# Fitting a helical minibinder to a CagY repeat domain

The site poses a problem of mixed chemistry. Its helices display leucines, valines and tyrosines among many charged side chains, so a binder must cover nonpolar surface while accommodating the charges around it. The target is a CagY family CD-EC repeat-containing protein from Helicobacter pylori, possibly just one domain of it, and the binder is a 76-residue minibinder with three helices.

Target sequence: KECEKLLTPEARKLLEEAKESVKAYKDCVSRARNEKEKQECEKLLTPEARKLLEESKKSVKAYLDCVSKAKNEAERKECEKLLTPEARKLLEESKKSVKAYLDCVSKAKNEAERKECEKLLTPEARKLLENQALDCLKNAKTDEERKE

Starting binder: SDEALFEVAAEALREIMAEIGRENGVSEEEVDRVIESMRELQRELAAAGLSPREVILRSQVGAALQFDAALRRARQ

Every structure and every effect on binding described here comes from computation, not from experiment. Each variant is built on the incumbent, the best design so far, and is compared with it.

## 1. Gly62 to Ala and Arg75 to Gln

This pair leaves predicted binding about the same, and neither mutation is kept. Both lie on binder helix 3. Ala62 rests against the target's Glu124, which glycine only grazes, and Gln75 replaces a like-charge approach to the target's Arg76 with a hydrogen bond. Both look sensible, but the binder's Glu15 also comes near the target's Glu35, a possible offsetting cost.

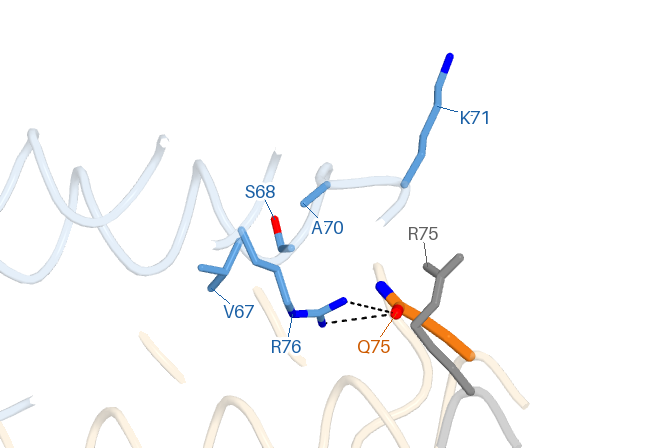
Arg75 to Gln near target Val67, Ser68 and Arg76, with the old side chain in gray, the new one in orange and target residues in blue. The close-ups each come from a single predicted structure, whose polar contacts are dashed; a bond that most other predictions lack is treated as absent in the text.

## 2. Arg72 to Glu

The variant is predicted to bind worse and is dropped. On binder helix 3, Arg72 forms a salt bridge with the target's Glu73 and lies against its Arg76, despite their shared charge. Glutamate pairs with Arg76 instead, giving up both original contacts, while binder helix 1 loses some packing. Relieving an apparent repulsion evidently need not repay what is lost.

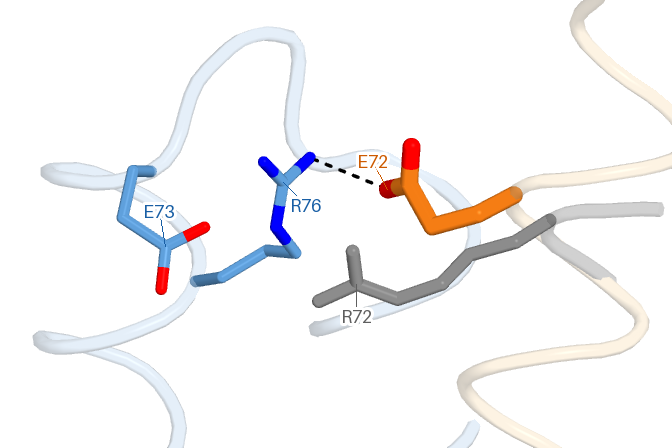
Arg72 to Glu, with target Glu73 and Arg76.

## 3. Ala9 to Phe and Gly62 to Arg

Predicted binding is far worse, so both mutations are discarded. In the incumbent, Ala9 on helix 1 and Gly62 on helix 3 just brush the target's Leu53 and Glu124, respectively. The variant yields no reliable bound structure to inspect. A large side chain may crowd either spot, but the blame cannot be divided.

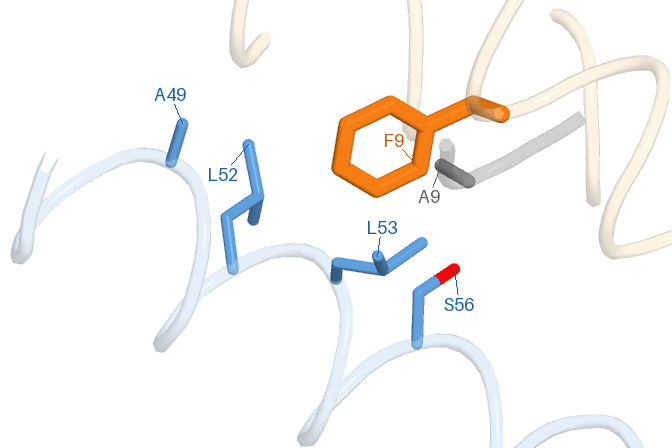
Ala9 to Phe, with target Ala49, Leu52, Leu53 and Ser56.

## 4. Leu41 to Asp

This variant is predicted to bind far worse and is set aside. Leu41, on binder helix 2, nestles against the target's Pro123, Glu124 and Lys127. Aspartate still touches Pro123 and gains a salt bridge to Lys127, but loses the remaining packing. Charged residues also have hydrocarbon stems, and covering those probably matters more here than pairing a charge, especially with an acidic neighbor close by.

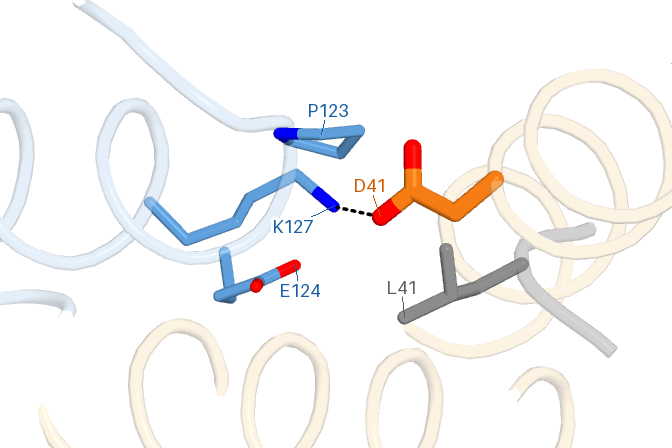
Leu41 to Asp, with target Pro123, Glu124 and Lys127.

## 5. Arg72 to Thr

With threonine here, the binder is predicted to bind worse, and arginine stays. The short, branched side chain makes no bridge to the target's Glu73 and hardly reaches its Arg76. Like glutamate, it gives up both of arginine's contacts, so these results cannot say which matters more.

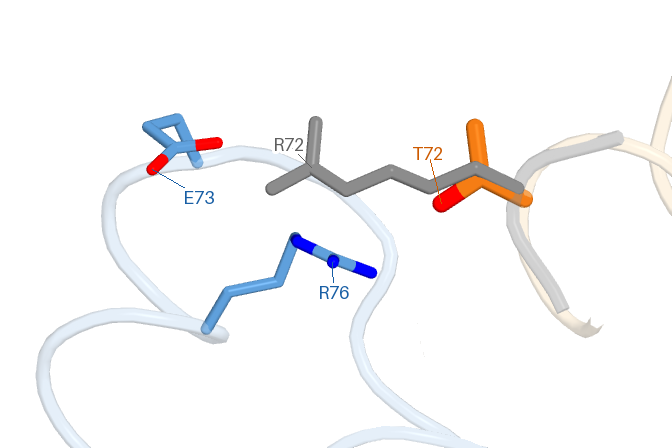
Arg72 to Thr, with target Glu73 and Arg76.

## 6. Ala12 to Gln

The variant is predicted to bind better and becomes the incumbent. Ala12, on binder helix 1, scarcely meets the target's Lys57. Glutamine lies along that lysine and hydrogen-bonds to the target's Glu42. A long, neutral side chain with a polar tip seems well suited to a gap between opposite charges.

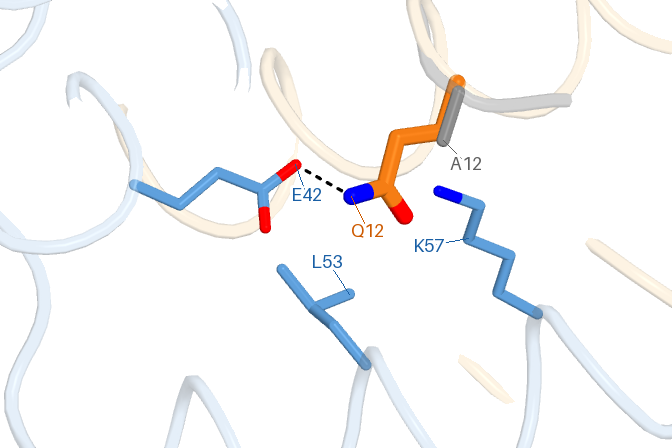
Ala12 to Gln, with target Glu42, Leu53 and Lys57.

## 7. Glu15 to Asp and Ala64 to Met

Together these mutations are predicted to bind better, and both carry forward. On binder helix 3, Ala64 touches only the target's Tyr63, whereas flexible methionine spreads across Val60, Tyr63, Leu64 and Leu83. On helix 1, Asp15 preserves the salt bridge to the target's Lys38 but sits near its like-charged Glu35. Filling the nonpolar patch is a plausible source of the gain, though neither mutation is tested alone.

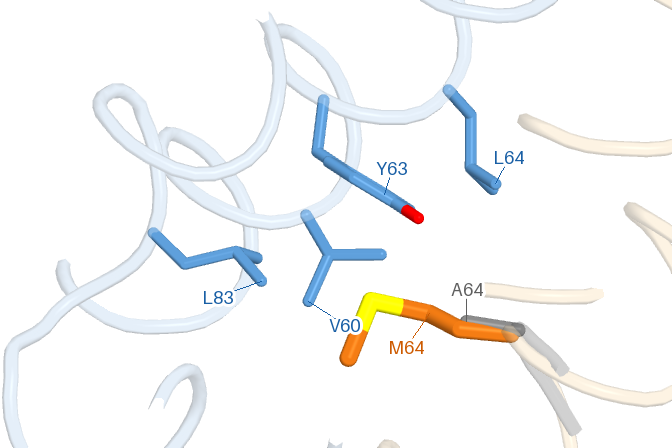
Ala64 to Met, with target Val60, Tyr63, Leu64 and Leu83.

## 8. Arg72 to Gln

Predicted binding is essentially unchanged, and the incumbent stands. Glutamine loses the salt bridge to the target's Glu73 but still lies against its Arg76, now without repulsion. Glutamate and threonine both lack that packing and both fare worse, which suggests that it matters more than the bridge.

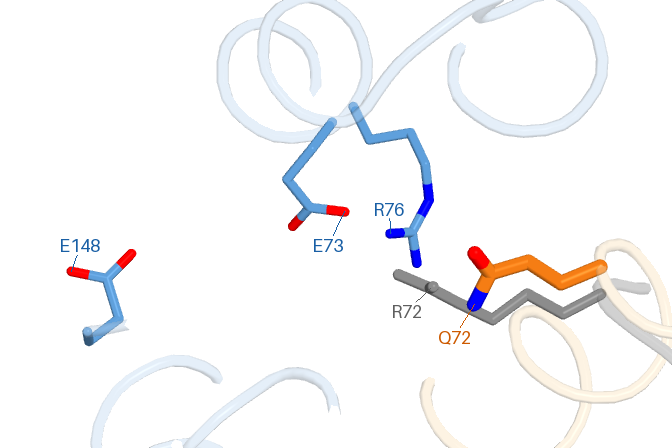
Arg72 to Gln, with target Glu73, Arg76 and Glu148.

## 9. Gln12 to Ser

Serine is predicted to bind worse, so glutamine remains. The hydrogen bond to the target's Glu42 and the packing along its Lys57 fade to glancing contact, and the binder's Leu13 loses touch with target Val60. Taken with alanine, this implies that position 12 needs reach, and polarity alone does not suffice.

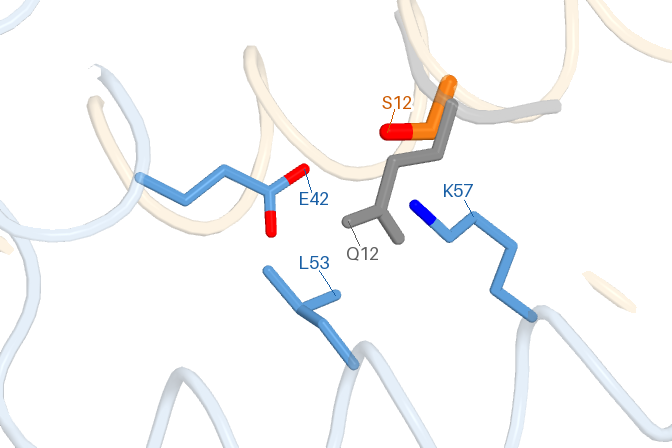
Gln12 to Ser, with target Glu42, Leu53 and Lys57.

## 10. Ser1 to Ala

This mutation is predicted to make the binder bind worse and is not kept. Ser1, in the loop before binder helix 1, hydrogen-bonds to the target's Ser21. Alanine lacks the hydroxyl and only skims target Ala18 and Ser21. The lost bond may have helped seat this end of the helix.

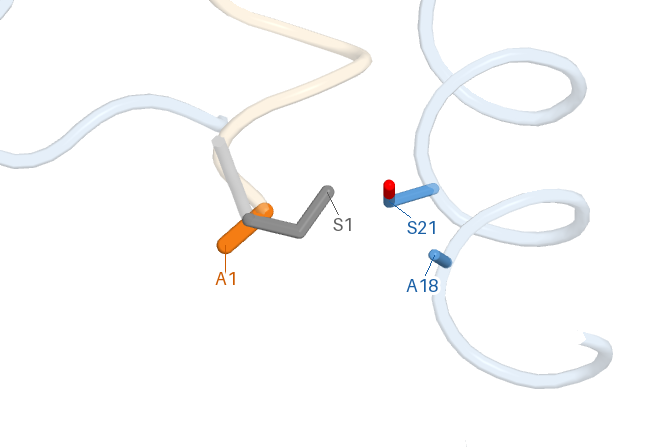
Ser1 to Ala, with target Ala18 and Ser21.

## 11. Val61 to Tyr

Tyrosine is predicted to bind far worse and is rejected. Val61, on binder helix 3, fits against the target's Ala87, Leu90 and Leu91. The ring leaves Ala87, extends to Ser94 and Glu124, and adds a hydrogen bond to the backbone of Leu91. Meanwhile the binder's Leu57 loses its hold on target Ala87 and Leu90. The extra bulk probably wedges apart a snug patch, at a cost that the new contacts cannot cover.

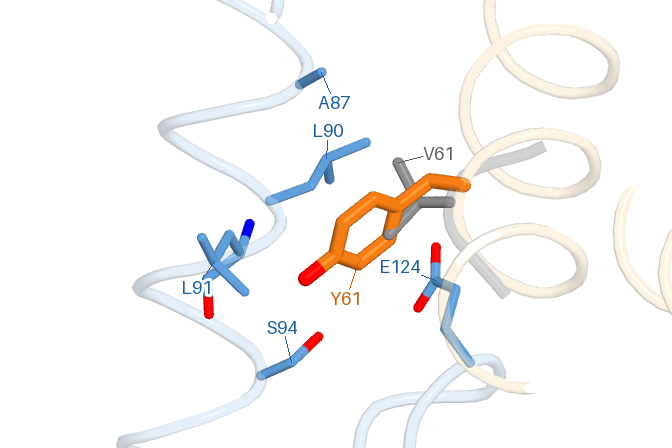
Val61 to Tyr, with target Ala87, Leu90, Leu91, Ser94 and Glu124.

## 12. Val8 to Phe

The variant is predicted to bind worse, and valine is retained. At this helix 1 position, both side chains contact the target's Tyr25, Glu42, Leu45 and Leu53. The losses lie nearby: the binder's Glu11 no longer bridges to target Lys38, and its Gln12 no longer bonds to target Glu42. The ring appears to displace its neighbors without finding new partners.

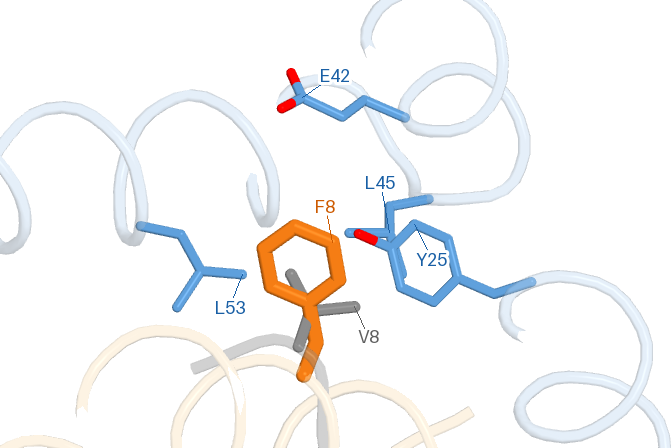
Val8 to Phe, with target Tyr25, Glu42, Leu45 and Leu53.

## 13. Glu7 to Arg

This charge reversal is predicted to bind about as well as the incumbent and is not adopted. Glu7, on binder helix 1, lies against the target's Val22, Tyr25 and Lys26, whereas arginine meets its like-charged Arg31. The binder's first residues also leave target Ala18 and Ser21 and engage Lys43. This end of the helix seems to settle differently, perhaps trading one set of contacts for a comparable one.

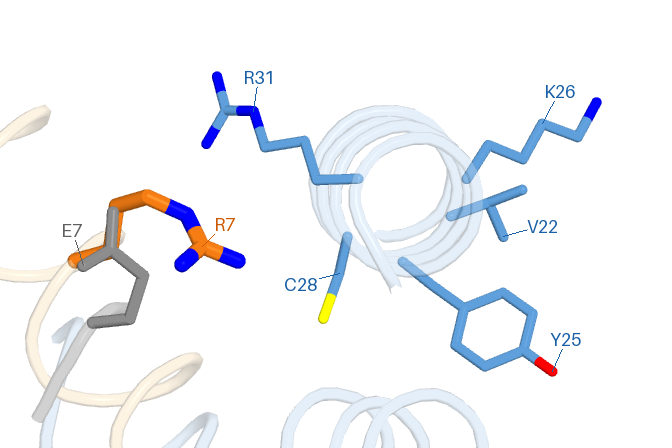
Glu7 to Arg, with target Val22, Tyr25, Lys26 and Arg31.

## 14. Val8 to Leu and Glu11 to Gln

The double mutant is predicted to bind worse and goes no further. On binder helix 1, Leu8 keeps the target's Tyr25 and Leu53 but loses Glu42 and Leu45. Gln11 makes no stable contact, whereas glutamate touches target Tyr25 and bridges to Lys38. As with Phe8, the hydrogen bond from the binder's Gln12 disappears. Either mutation could be responsible.

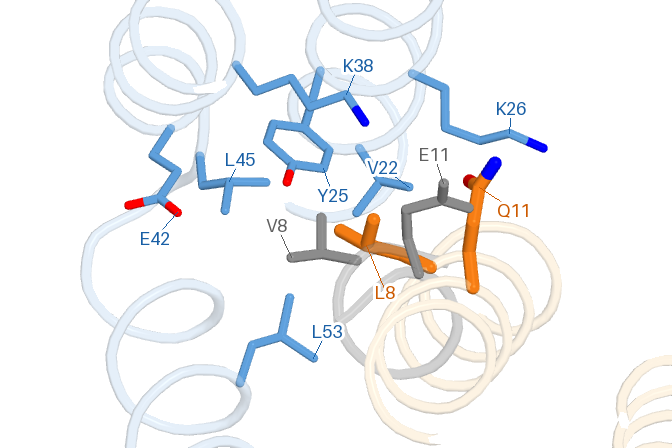
Val8 to Leu and Glu11 to Gln, with target Tyr25, Lys38, Glu42, Leu45 and Leu53.

## 15. Ala4 to Leu

Leucine is predicted to bind better, and this variant takes over as incumbent. Ala4, early in binder helix 1, touches only the target's Ser21. Leucine adds Val22, Tyr25, Leu44 and Leu45, and the binder's Ala9 and Gln12 now meet target Leu53. Unlike position 8, a helical turn away, this spot appears to have unfilled hydrophobic space.

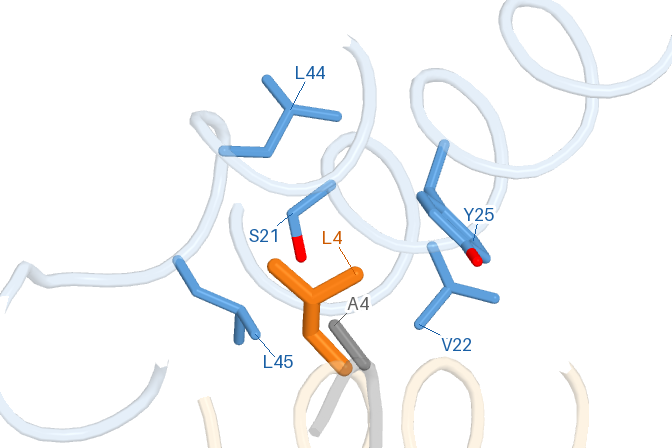
Ala4 to Leu, with target Ser21, Val22, Tyr25, Leu44 and Leu45.

## 16. Ile20 to Met

The prediction shows no real change in binding, so isoleucine stays. Both residues, late in binder helix 1, rest on the target's Leu64 and Asp65, and methionine also reaches Lys61. Extra contact along this charged rim may bury too little nonpolar surface to matter.

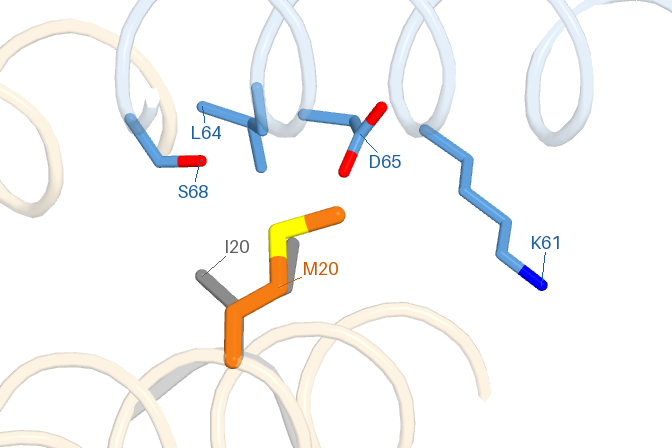
Ile20 to Met, with target Lys61, Leu64, Asp65 and Ser68.

## 17. Arg53 to Lys

Lysine is predicted to bind about equally well and is not carried forward. On binder helix 3, arginine forms a salt bridge with the target's Glu86, while lysine leans on its Leu52 instead. The bridge may be worth little, or the new packing may compensate.

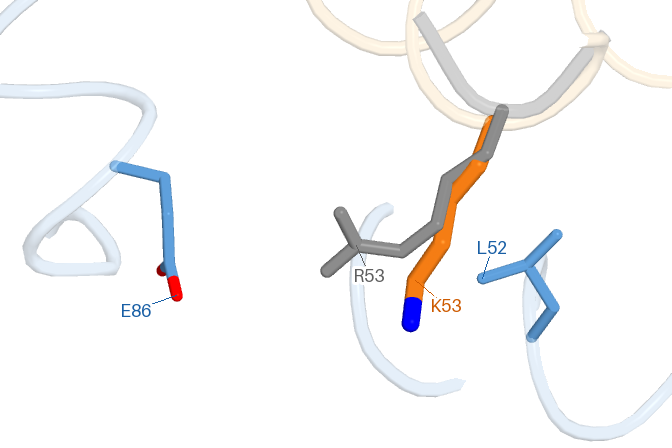
Arg53 to Lys, with target Leu52 and Glu86.

## 18. Glu7 to Met

Predicted binding holds steady, and the incumbent is unchanged. Methionine keeps glutamate's contacts with the target's Tyr25 and Lys26 and adds Val22. With acidic, basic and nonpolar residues faring alike, binder position 7 seems tolerant of different long side chains.

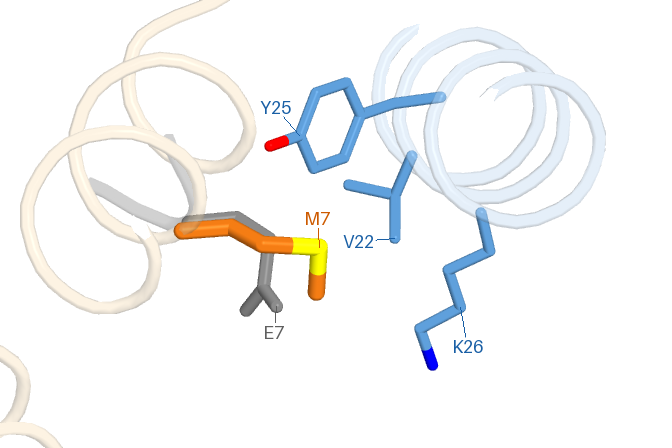
Glu7 to Met, with target Val22, Tyr25 and Lys26.

## 19. Leu13 to Trp

Tryptophan makes little difference to predicted binding and is not kept. Like leucine at this helix 1 position, it contacts the target's Val60, and it adds a hydrogen bond to Ser56. The binder's Glu19 gains a salt bridge to target Lys61, while its Asp15 loses packing on target Lys38. The contacts do not explain why these gains yield no net benefit.

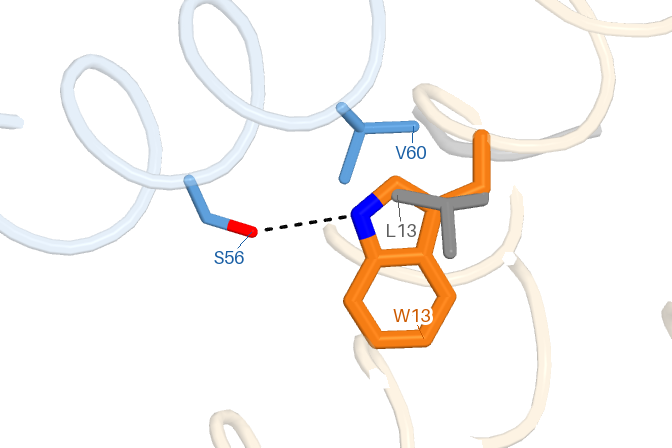
Leu13 to Trp, with target Ser56 and Val60.

## What the target wants

The best design is variant 15, which carries Ala4 to Leu, Ala12 to Gln, Glu15 to Asp and Ala64 to Met. It is predicted to bind far better than the starting binder, with a confidently modelled interface.

Final binder: SDELLFEVAAEQLRDIMAEIGRENGVSEEEVDRVIESMRELQRELAAAGLSPREVILRSQVGAMLQFDAALRRARQ

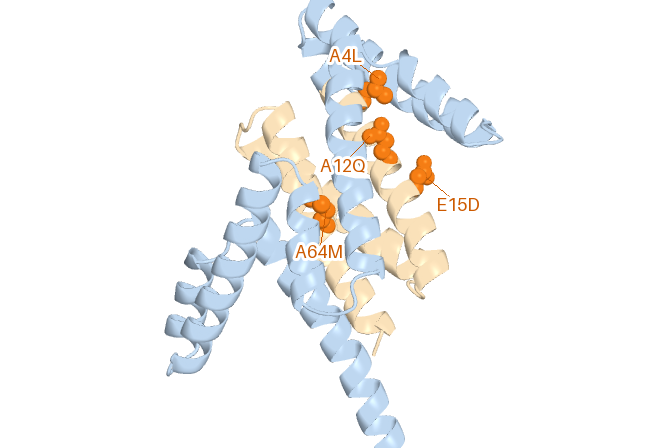
The final complex, with the target in pale blue, the binder in pale orange and side chains that differ from the start as orange spheres.

On binder helix 1, the predictions favor leucine at position 4 against the target's Val22, Tyr25, Leu44 and Leu45, compact valine at 8, and long, neutral glutamine at 12, between target Glu42 and Lys57. Serine is preferred to alanine at position 1, although its hydrogen bond is absent from the final model. Acidic residues at 11 and 15 pair with target Lys38, but neither is varied alone.

On binder helix 2, they favor nonpolar Leu41 against target Pro123, Glu124 and Lys127. On helix 3, they favor small Val61, working alongside Leu57 on the target's Ala87 and Leu90, and arginine or glutamine at 72 to lie along target Arg76. Binder Met64 covers the patch around target Tyr63, though its benefit is seen only together with Asp15. Positions 7, 13, 20 and 53 tolerate the replacements tried.

The predictions argue against aromatic rings at binder positions 8 and 61, aspartate at 41, short side chains at 12, glutamate or threonine at 72, and the combination of Phe9 with Arg62. Overall, they favor filling open space while preserving existing packing, and they do not reward a new salt bridge or hydrogen bond bought at that packing's expense.